Mutating a helical minibinder against a TetR family regulator

The target, a TetR family transcriptional regulator from Actinomycetes: MASSRDRILDAYEDVLTIEGERYATLEAVATKAGVSKGGLLYHFPSKDRLAEALCERLLALAADDVEEMRRAPDGPARYYIRSSHYAGTPLDRTLVAVSRLQQSGDSHARSVIETVSANWLNLLHETLGDLDVARAVKLIGDGLYYSALHRALGGHATEAQQDNGLLAIIDRITAKSDATQ

The starting design, a 63-residue minibinder: GSDADRREYVTRMLALYLVDFALNDRLPADVDEIYAKAPEDLKRVFDKVKSIAEEVLEERRRQ

Co-folded model of the target and the binder:
Amino acid sequence: MASSRDRILDAYEDVLTIEGERYATLEAVATKAGVSKGGLLYHFPSKDRLAEALCERLLALAADDVEEMRRAPDGPARYYIRSSHYAGTPLDRTLVAVSRLQQSGDSHARSVIETVSANWLNLLHETLGDLDVARAVKLIGDGLYYSALHRALGGHATEAQQDNGLLAIIDRITAKSDATQ
Amino acid sequence: GSDADRREYVTRMLALYLVDFALNDRLPADVDEIYAKAPEDLKRVFDKVKSIAEEVLEERRRQ
């Protein structure tokens, strides 16, 4: 069962994602979470503290994702592409919400987004040995995620979409010269 | 800043264009305009991905 603190953060994510930062007042978040404003303030004395807690959540979720990517049996590049979709996972929801804070001018949210993005790129670079190759994989994956996110937030149910053609492109980009061709 | 925002926008647009190209064999008419705004490192990466996508798409058409 989610704690009151977790319910409040979940509500904050929802209001940010669906309505935007301008509508994410403490009253709106408390109403969405099913708590009083006083109950919310007990956990988060200000909107700044609420935003900080959301950013901390993103850092933790993204760190877990980097470790899963590192362990992927088919390698980090294929993992990055296969996972670049919006499935409504905790990571997805928190990432979109913090992105809304960034878009509204929150400099800490921007810094956190840049940090998590860099960590995914750094793992690709470490694994692949070539920064341009790592950037290529990331560019494709990010494009997939932007496209999937647009469809999901447009109110349409979506399934994860993996195109074998995109994986074939990734395999060629990541191949050492002459390894399989 | 404004330069970072412009780079982010160009990167996002080129990422979307490459995915649409790889999946649907289409590039929007404004791709050349967006590409021209890209820094050289992004152009190099875009060109590499696009070239490989062309090879994969051509192989599919032969099958």

The site was mostly helical. The binder's first helix lay against target residues L139, G143, L144, Y146, S147 and L166, while its third helix covered A136, I140, A168, I169 and I173. Around this largely nonpolar surface, the target's R110, D132, R135, D163 and R172 formed salt bridges with the binder. Throughout, residues numbered above 100 belong to the target and the rest to the binder.

All structures and changes in binding described here were computed, not measured.

Trial 1 introduced R12F and V19I, and we'd expect this variant to bind far more weakly than the starting design. In the binder's first helix, R12 had rested on Y146, and V19 on G143 and L144. The variant had no reliable pose on the target. A larger residue may have crowded the backbone at G143, but either mutation could have been responsible.

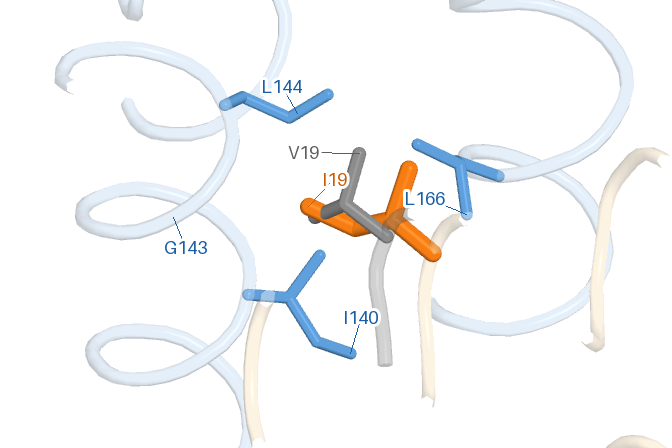
V19I near target I140, G143, L144 and L166, with the old side chain gray, the new one orange and target residues blue. In every panel, a dashed line is a polar contact in that particular model; the text goes by what most predictions agree on, which may be fewer bonds.

Trial 2 made L16R, which I read as a large loss for predicted binding. L16, in the first helix, had touched Y146 and S147, whereas arginine touched only Y146. A long, charged side chain is costly to shield from water, and that probably suited this spot poorly.

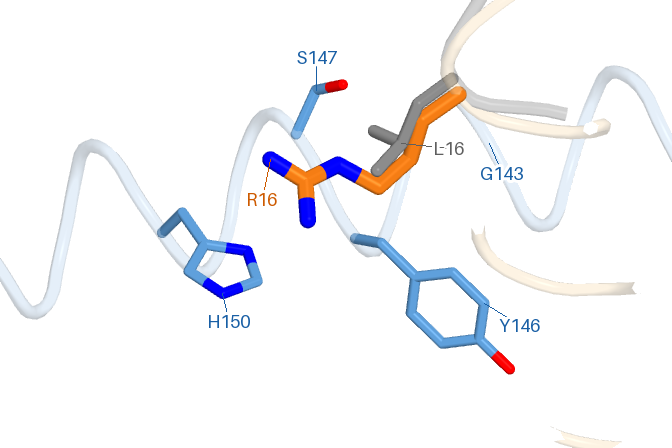
L16R beside target G143, Y146, S147 and H150.

Trial 3 combined R12I and V56F, and as a result much predicted affinity was lost. R12 had lain against Y146, while V56, in the third helix, had fitted against A168, I169 and R172. No convincing complex emerged. The phenyl ring may have been too bulky for valine's place, though its effect could not be separated from that of removing R12.

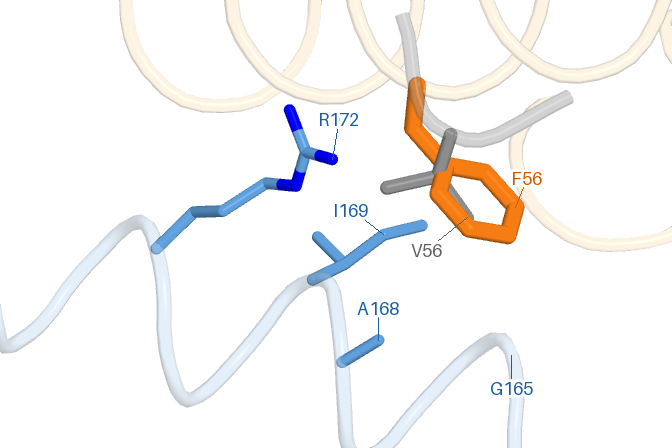
V56F among target G165, A168, I169 and R172.

In trial 4, predicted affinity following L16I turned out higher. Isoleucine kept leucine's contact with Y146 and gave up the one with S147. Arginine had done the same, so the contacts alone did not explain the opposite outcomes. A compact, nonpolar side chain may simply have sat better against the tyrosine ring. L16I was carried forward in the best design so far.

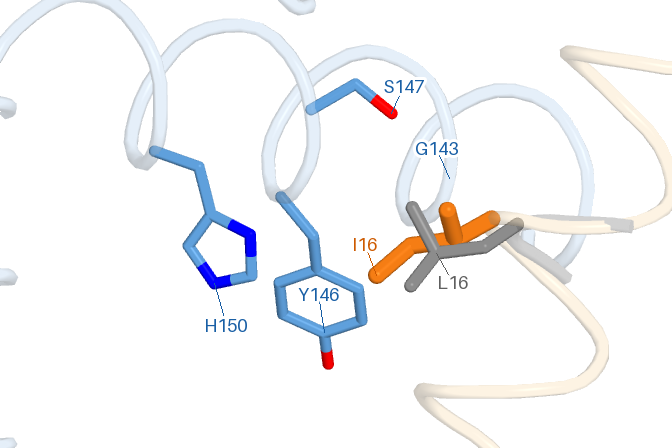
L16I beside target G143, Y146, S147 and H150.

For L18A, in trial 5, we'd expect much weaker binding than for the best design so far. L18 had reached from the first helix to the target's L139, and with alanine there the binder could not be placed with confidence. Trimming leucine to a methyl group presumably removed hydrophobic packing that helped seat the helix.

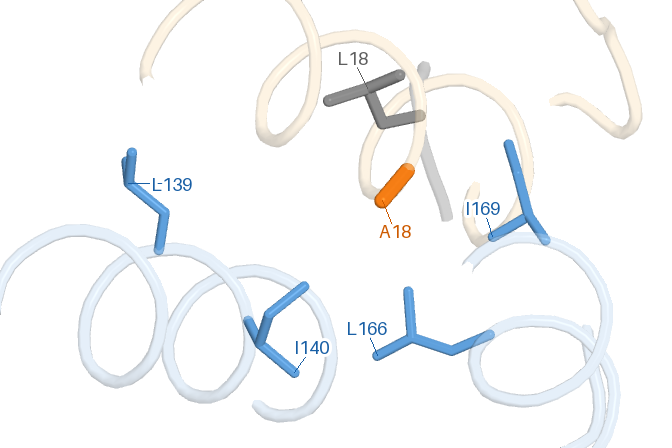
L18A with target L139, I140, L166 and I169.

Trial 6 made I52M, by my reading a heavy loss for modelled binding. From the third helix, I52 had packed against I169, R172 and I173. Methionine kept R172 and I173 but let go of I169. Both residues are hydrophobic, so shape was the likelier problem: isoleucine branches close to the backbone, while methionine is long, unbranched and flexible.

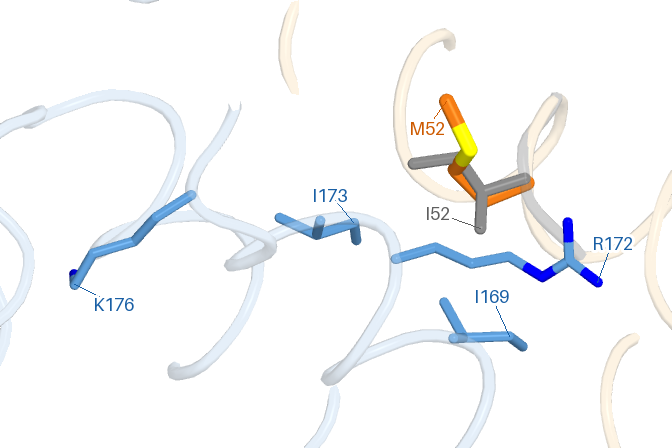
I52M against target I169, R172, I173 and K176.

Trial 7 paired A15V with L42S, and predicted affinity fell sharply as a result. A15 in the first helix and L42 in the third had both touched the target's L139, and the variant found no dependable pose. Valine may have crowded that leucine, or the small, polar serine may have left it uncovered. The pair did not distinguish these possibilities.

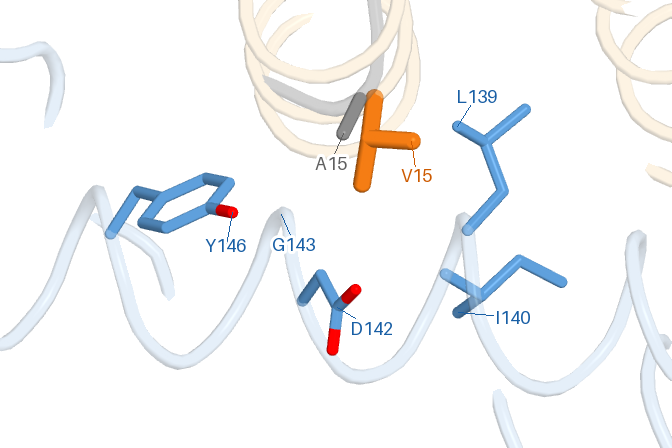
A15V laid onto the earlier design's pose, near target L139, I140, D142, G143 and Y146.

In trial 8, computed affinity following L18E turned out far lower. As with alanine, a leucine that had packed on L139 was replaced, and no trustworthy pose remained. Glutamate has more length than alanine, but it offers a charge to a nonpolar partner. Together the two substitutions suggested that position 18 needed both bulk and hydrophobicity.

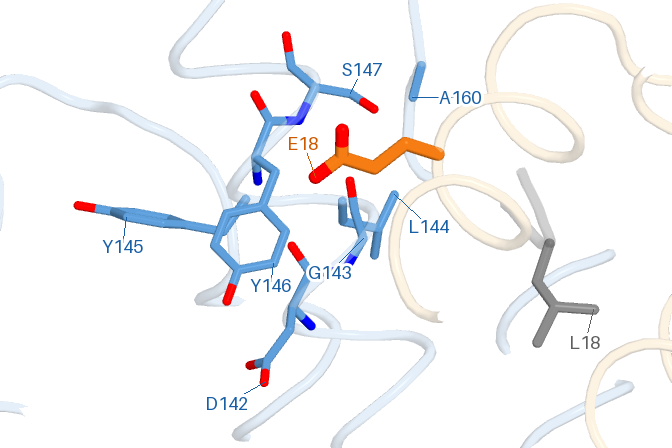
L18E laid onto the earlier design's pose, with target residues including D142, G143, L144 and Y146.

For F46Y, in trial 9, we'd expect binding on par with the best design so far. F46, in the third helix, had only grazed L139, and tyrosine did likewise. The added hydroxyl apparently neither found a partner on the target nor got in the way. The mutation was not kept.

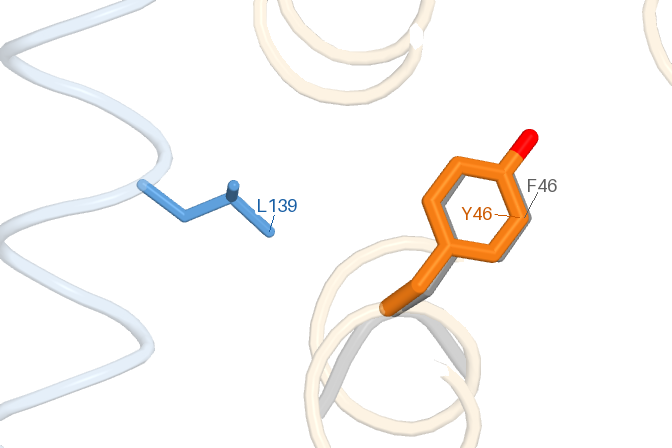
F46Y near target L139.

Trial 10 brought A53D and E55A, which I take as a major loss for predicted binding. In the third helix, A53 had lightly touched I169, and E55 had formed salt bridges with R172 and K176. The variant's placement was uncertain. It put a carboxylate beside a hydrophobic residue and removed one from beside basic residues, and either change could plausibly have hurt.

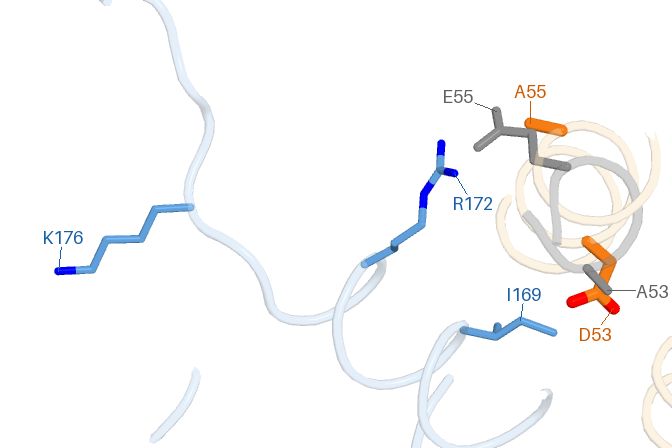
A53D and E55A with target I169, R172 and K176.

Trial 11 made R12V, and as a result some predicted affinity was lost. Valine still touched Y146, as arginine had, so the contacts gave no direct explanation. Arginine can lay its long chain and flat, charged tip along an aromatic ring, which a short hydrophobic residue cannot imitate. This isolated change also suggested that losing R12 contributed in trials 1 and 3.

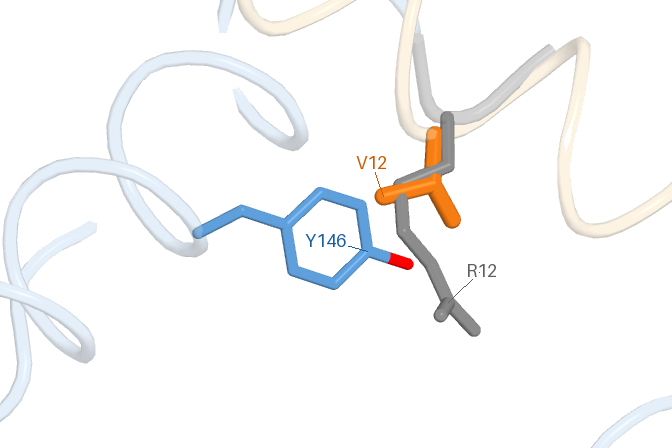
R12V against target Y146.

In trial 12, modelled affinity following N24G and R44W turned out much lower. N24, in the first helix, had made no lasting contact with the target. R44, in the third, had packed against D132 and formed a salt bridge with it, despite lying near the similarly charged R135. No credible pose survived. Tryptophan could not supply that salt bridge, and glycine may have loosened the helix, so the cause stayed open.

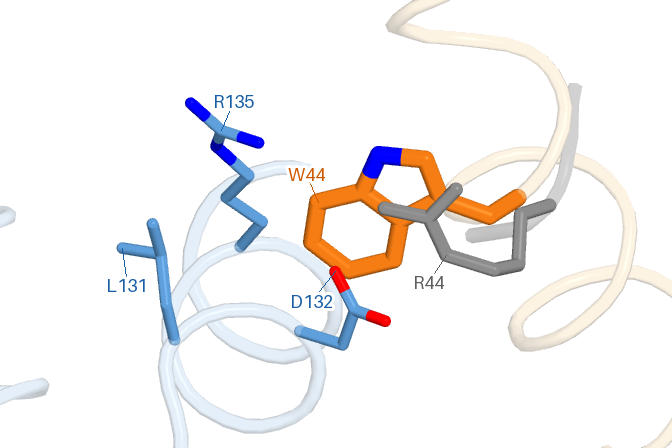
R44W laid onto the earlier design's pose, near target L131, D132 and R135.

For A4L with R60N, in trial 13, we'd expect about the same binding as for the best design so far. Near the start of the first helix, A4 had brushed R110 and E114, and leucine brushed only R110. Late in the third helix, asparagine gave up R60's salt bridge with D163, while elsewhere the binder's E8 came near the similarly charged E114. The bridge appeared dispensable, unless the leucine offset its loss. Neither mutation was kept.

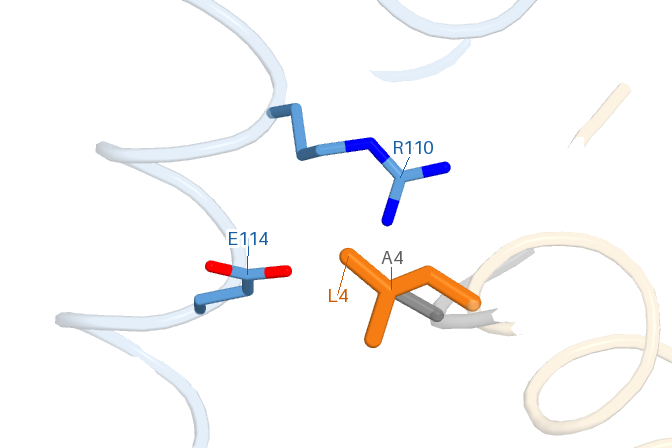
A4L near target R110 and E114.

Trial 14 made L23F, as I see it a severe loss for predicted binding. L23, toward the end of the first helix, had packed on D163 and L166. Phenylalanine retained both and added A160, so the contacts did not account for the drop. Touching more of the target was evidently no guarantee of a better fit.

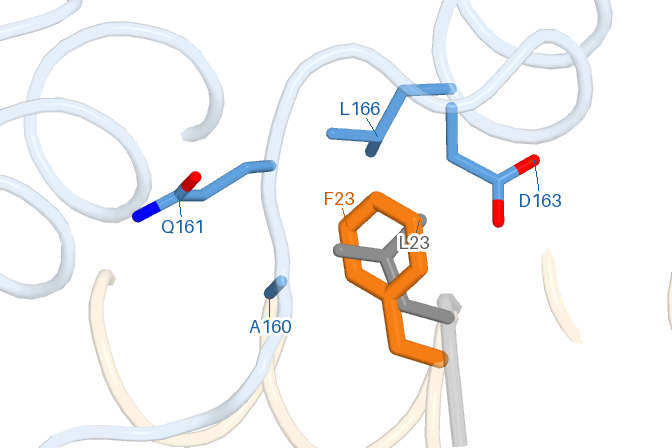
L23F among target A160, Q161, D163 and L166.

Trial 15 combined F46L and I52Q, and a great deal of computed affinity was lost as a result. F46 had been marginal at L139, whereas I52 had lain against I169, R172 and I173. The variant had no well-defined pose. Glutamine is long and unbranched near the backbone, like methionine, which made it a reasonable suspect, though F46L might also have disturbed the binder's own packing.

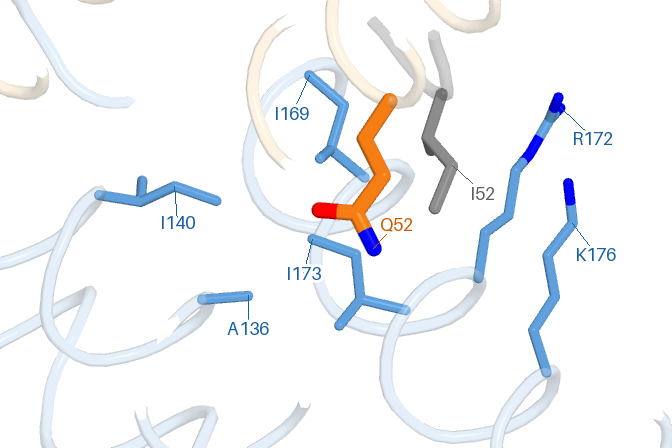
I52Q laid onto the earlier design's pose, with target residues including I169, R172 and I173.

In trial 16, predicted affinity following L23W and I52T turned out higher. Where L23 had touched D163 and L166, tryptophan packed against L144, Q161 and L166 and made a hydrogen bond to the backbone of Q162. Its ring NH can donate such a bond, which phenylalanine cannot. Threonine, branched near the backbone like isoleucine, preserved the contacts with I169, R172 and I173.

Elsewhere, V19 lost contact with I140, V56 stopped packing on R172, and the salt bridge from R60 to D163 disappeared. The tryptophan's new interactions were an appealing explanation for the gain, but neither mutation was tried alone. Both joined L16I in the best design so far.

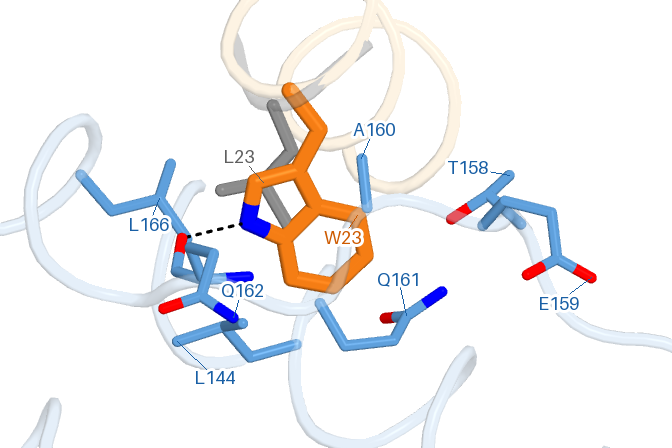
L23W with target residues including L144, Q161, Q162 and L166.

For N24F with E59M, in trial 17, we'd expect binding far weaker than that of the best design so far. N24 had no persistent partner on the target, while E59, in the third helix, had formed a salt bridge with R172. The variant could not be positioned reliably. Removing the charge may have mattered, but N24 had also been replaced in trial 12, so a role for it in the binder's own structure remained possible.

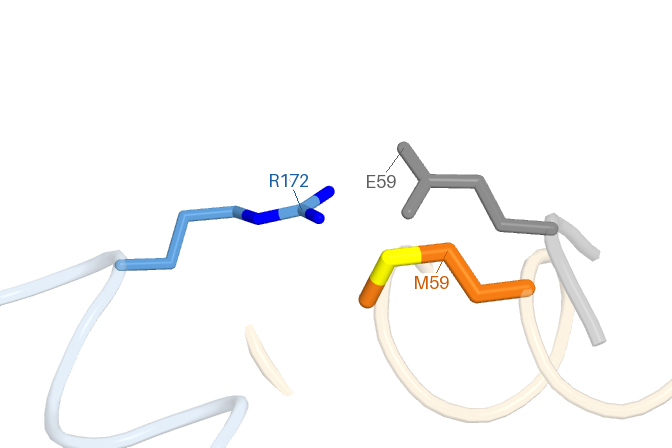
E59M laid onto the earlier design's pose, beside target R172.

Trial 18 made V19A, which I read as a large loss for predicted binding. Alanine still touched G143 and L144, as valine had, but W23 lost its hydrogen bond to the backbone of Q162. The smaller side chain may have filled the space less well and let the first helix shift, so that a change at one position was felt a turn away.

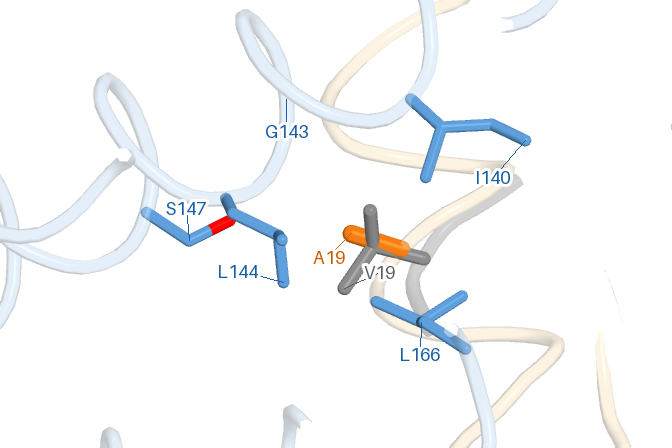
V19A among target I140, G143, L144, S147 and L166.

The best design overall was the one from trial 16, carrying L16I, L23W and I52T. It had a confidently modelled interface and was predicted to bind far better than the starting design.

Its sequence: GSDADRREYVTRMLAIYLVDFAWNDRLPADVDEIYAKAPEDLKRVFDKVKSTAEEVLEERRRQ

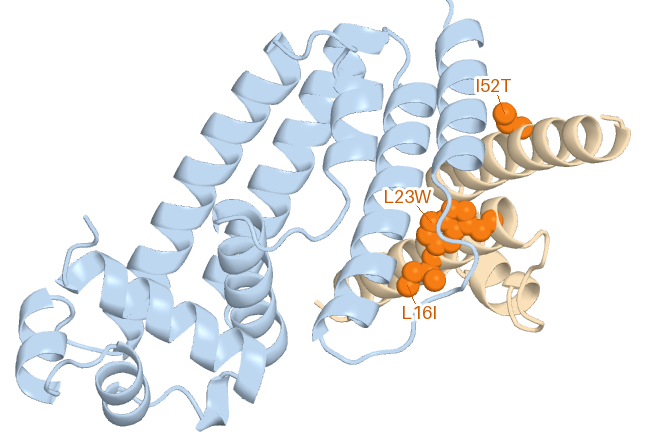
The whole final complex, with the target pale blue, the binder pale orange and the side chains that differ from the start as orange spheres.

Against this target, the predictions favored closely fitted nonpolar side chains at the center of the interface. On the binder's first helix, that meant leucine at 18 against L139, valine at 19 against G143 and L144, and isoleucine at 16 against Y146, with arginine at 12 also lying on that tyrosine. They favored tryptophan at 23, reaching the Q162 backbone, in combination with threonine at 52, where a branched residue stayed in touch with I169. A15, L42, A53 and V56 completed the packing along with V45 and V49, though the first four were changed only in pairs and the last two never.

Around the edge, the favored design offered complementary charges: D5 and E8 for R110, D41 for R135, R44 for D132, and E55 and E59 for R172. Their individual worth was not established, and the bridge to D163 could be spared. The predictions argued against charge at 16 or 18, shrinking 18 or 19, valine at 12, phenylalanine at 23 and long, flexible side chains at 52.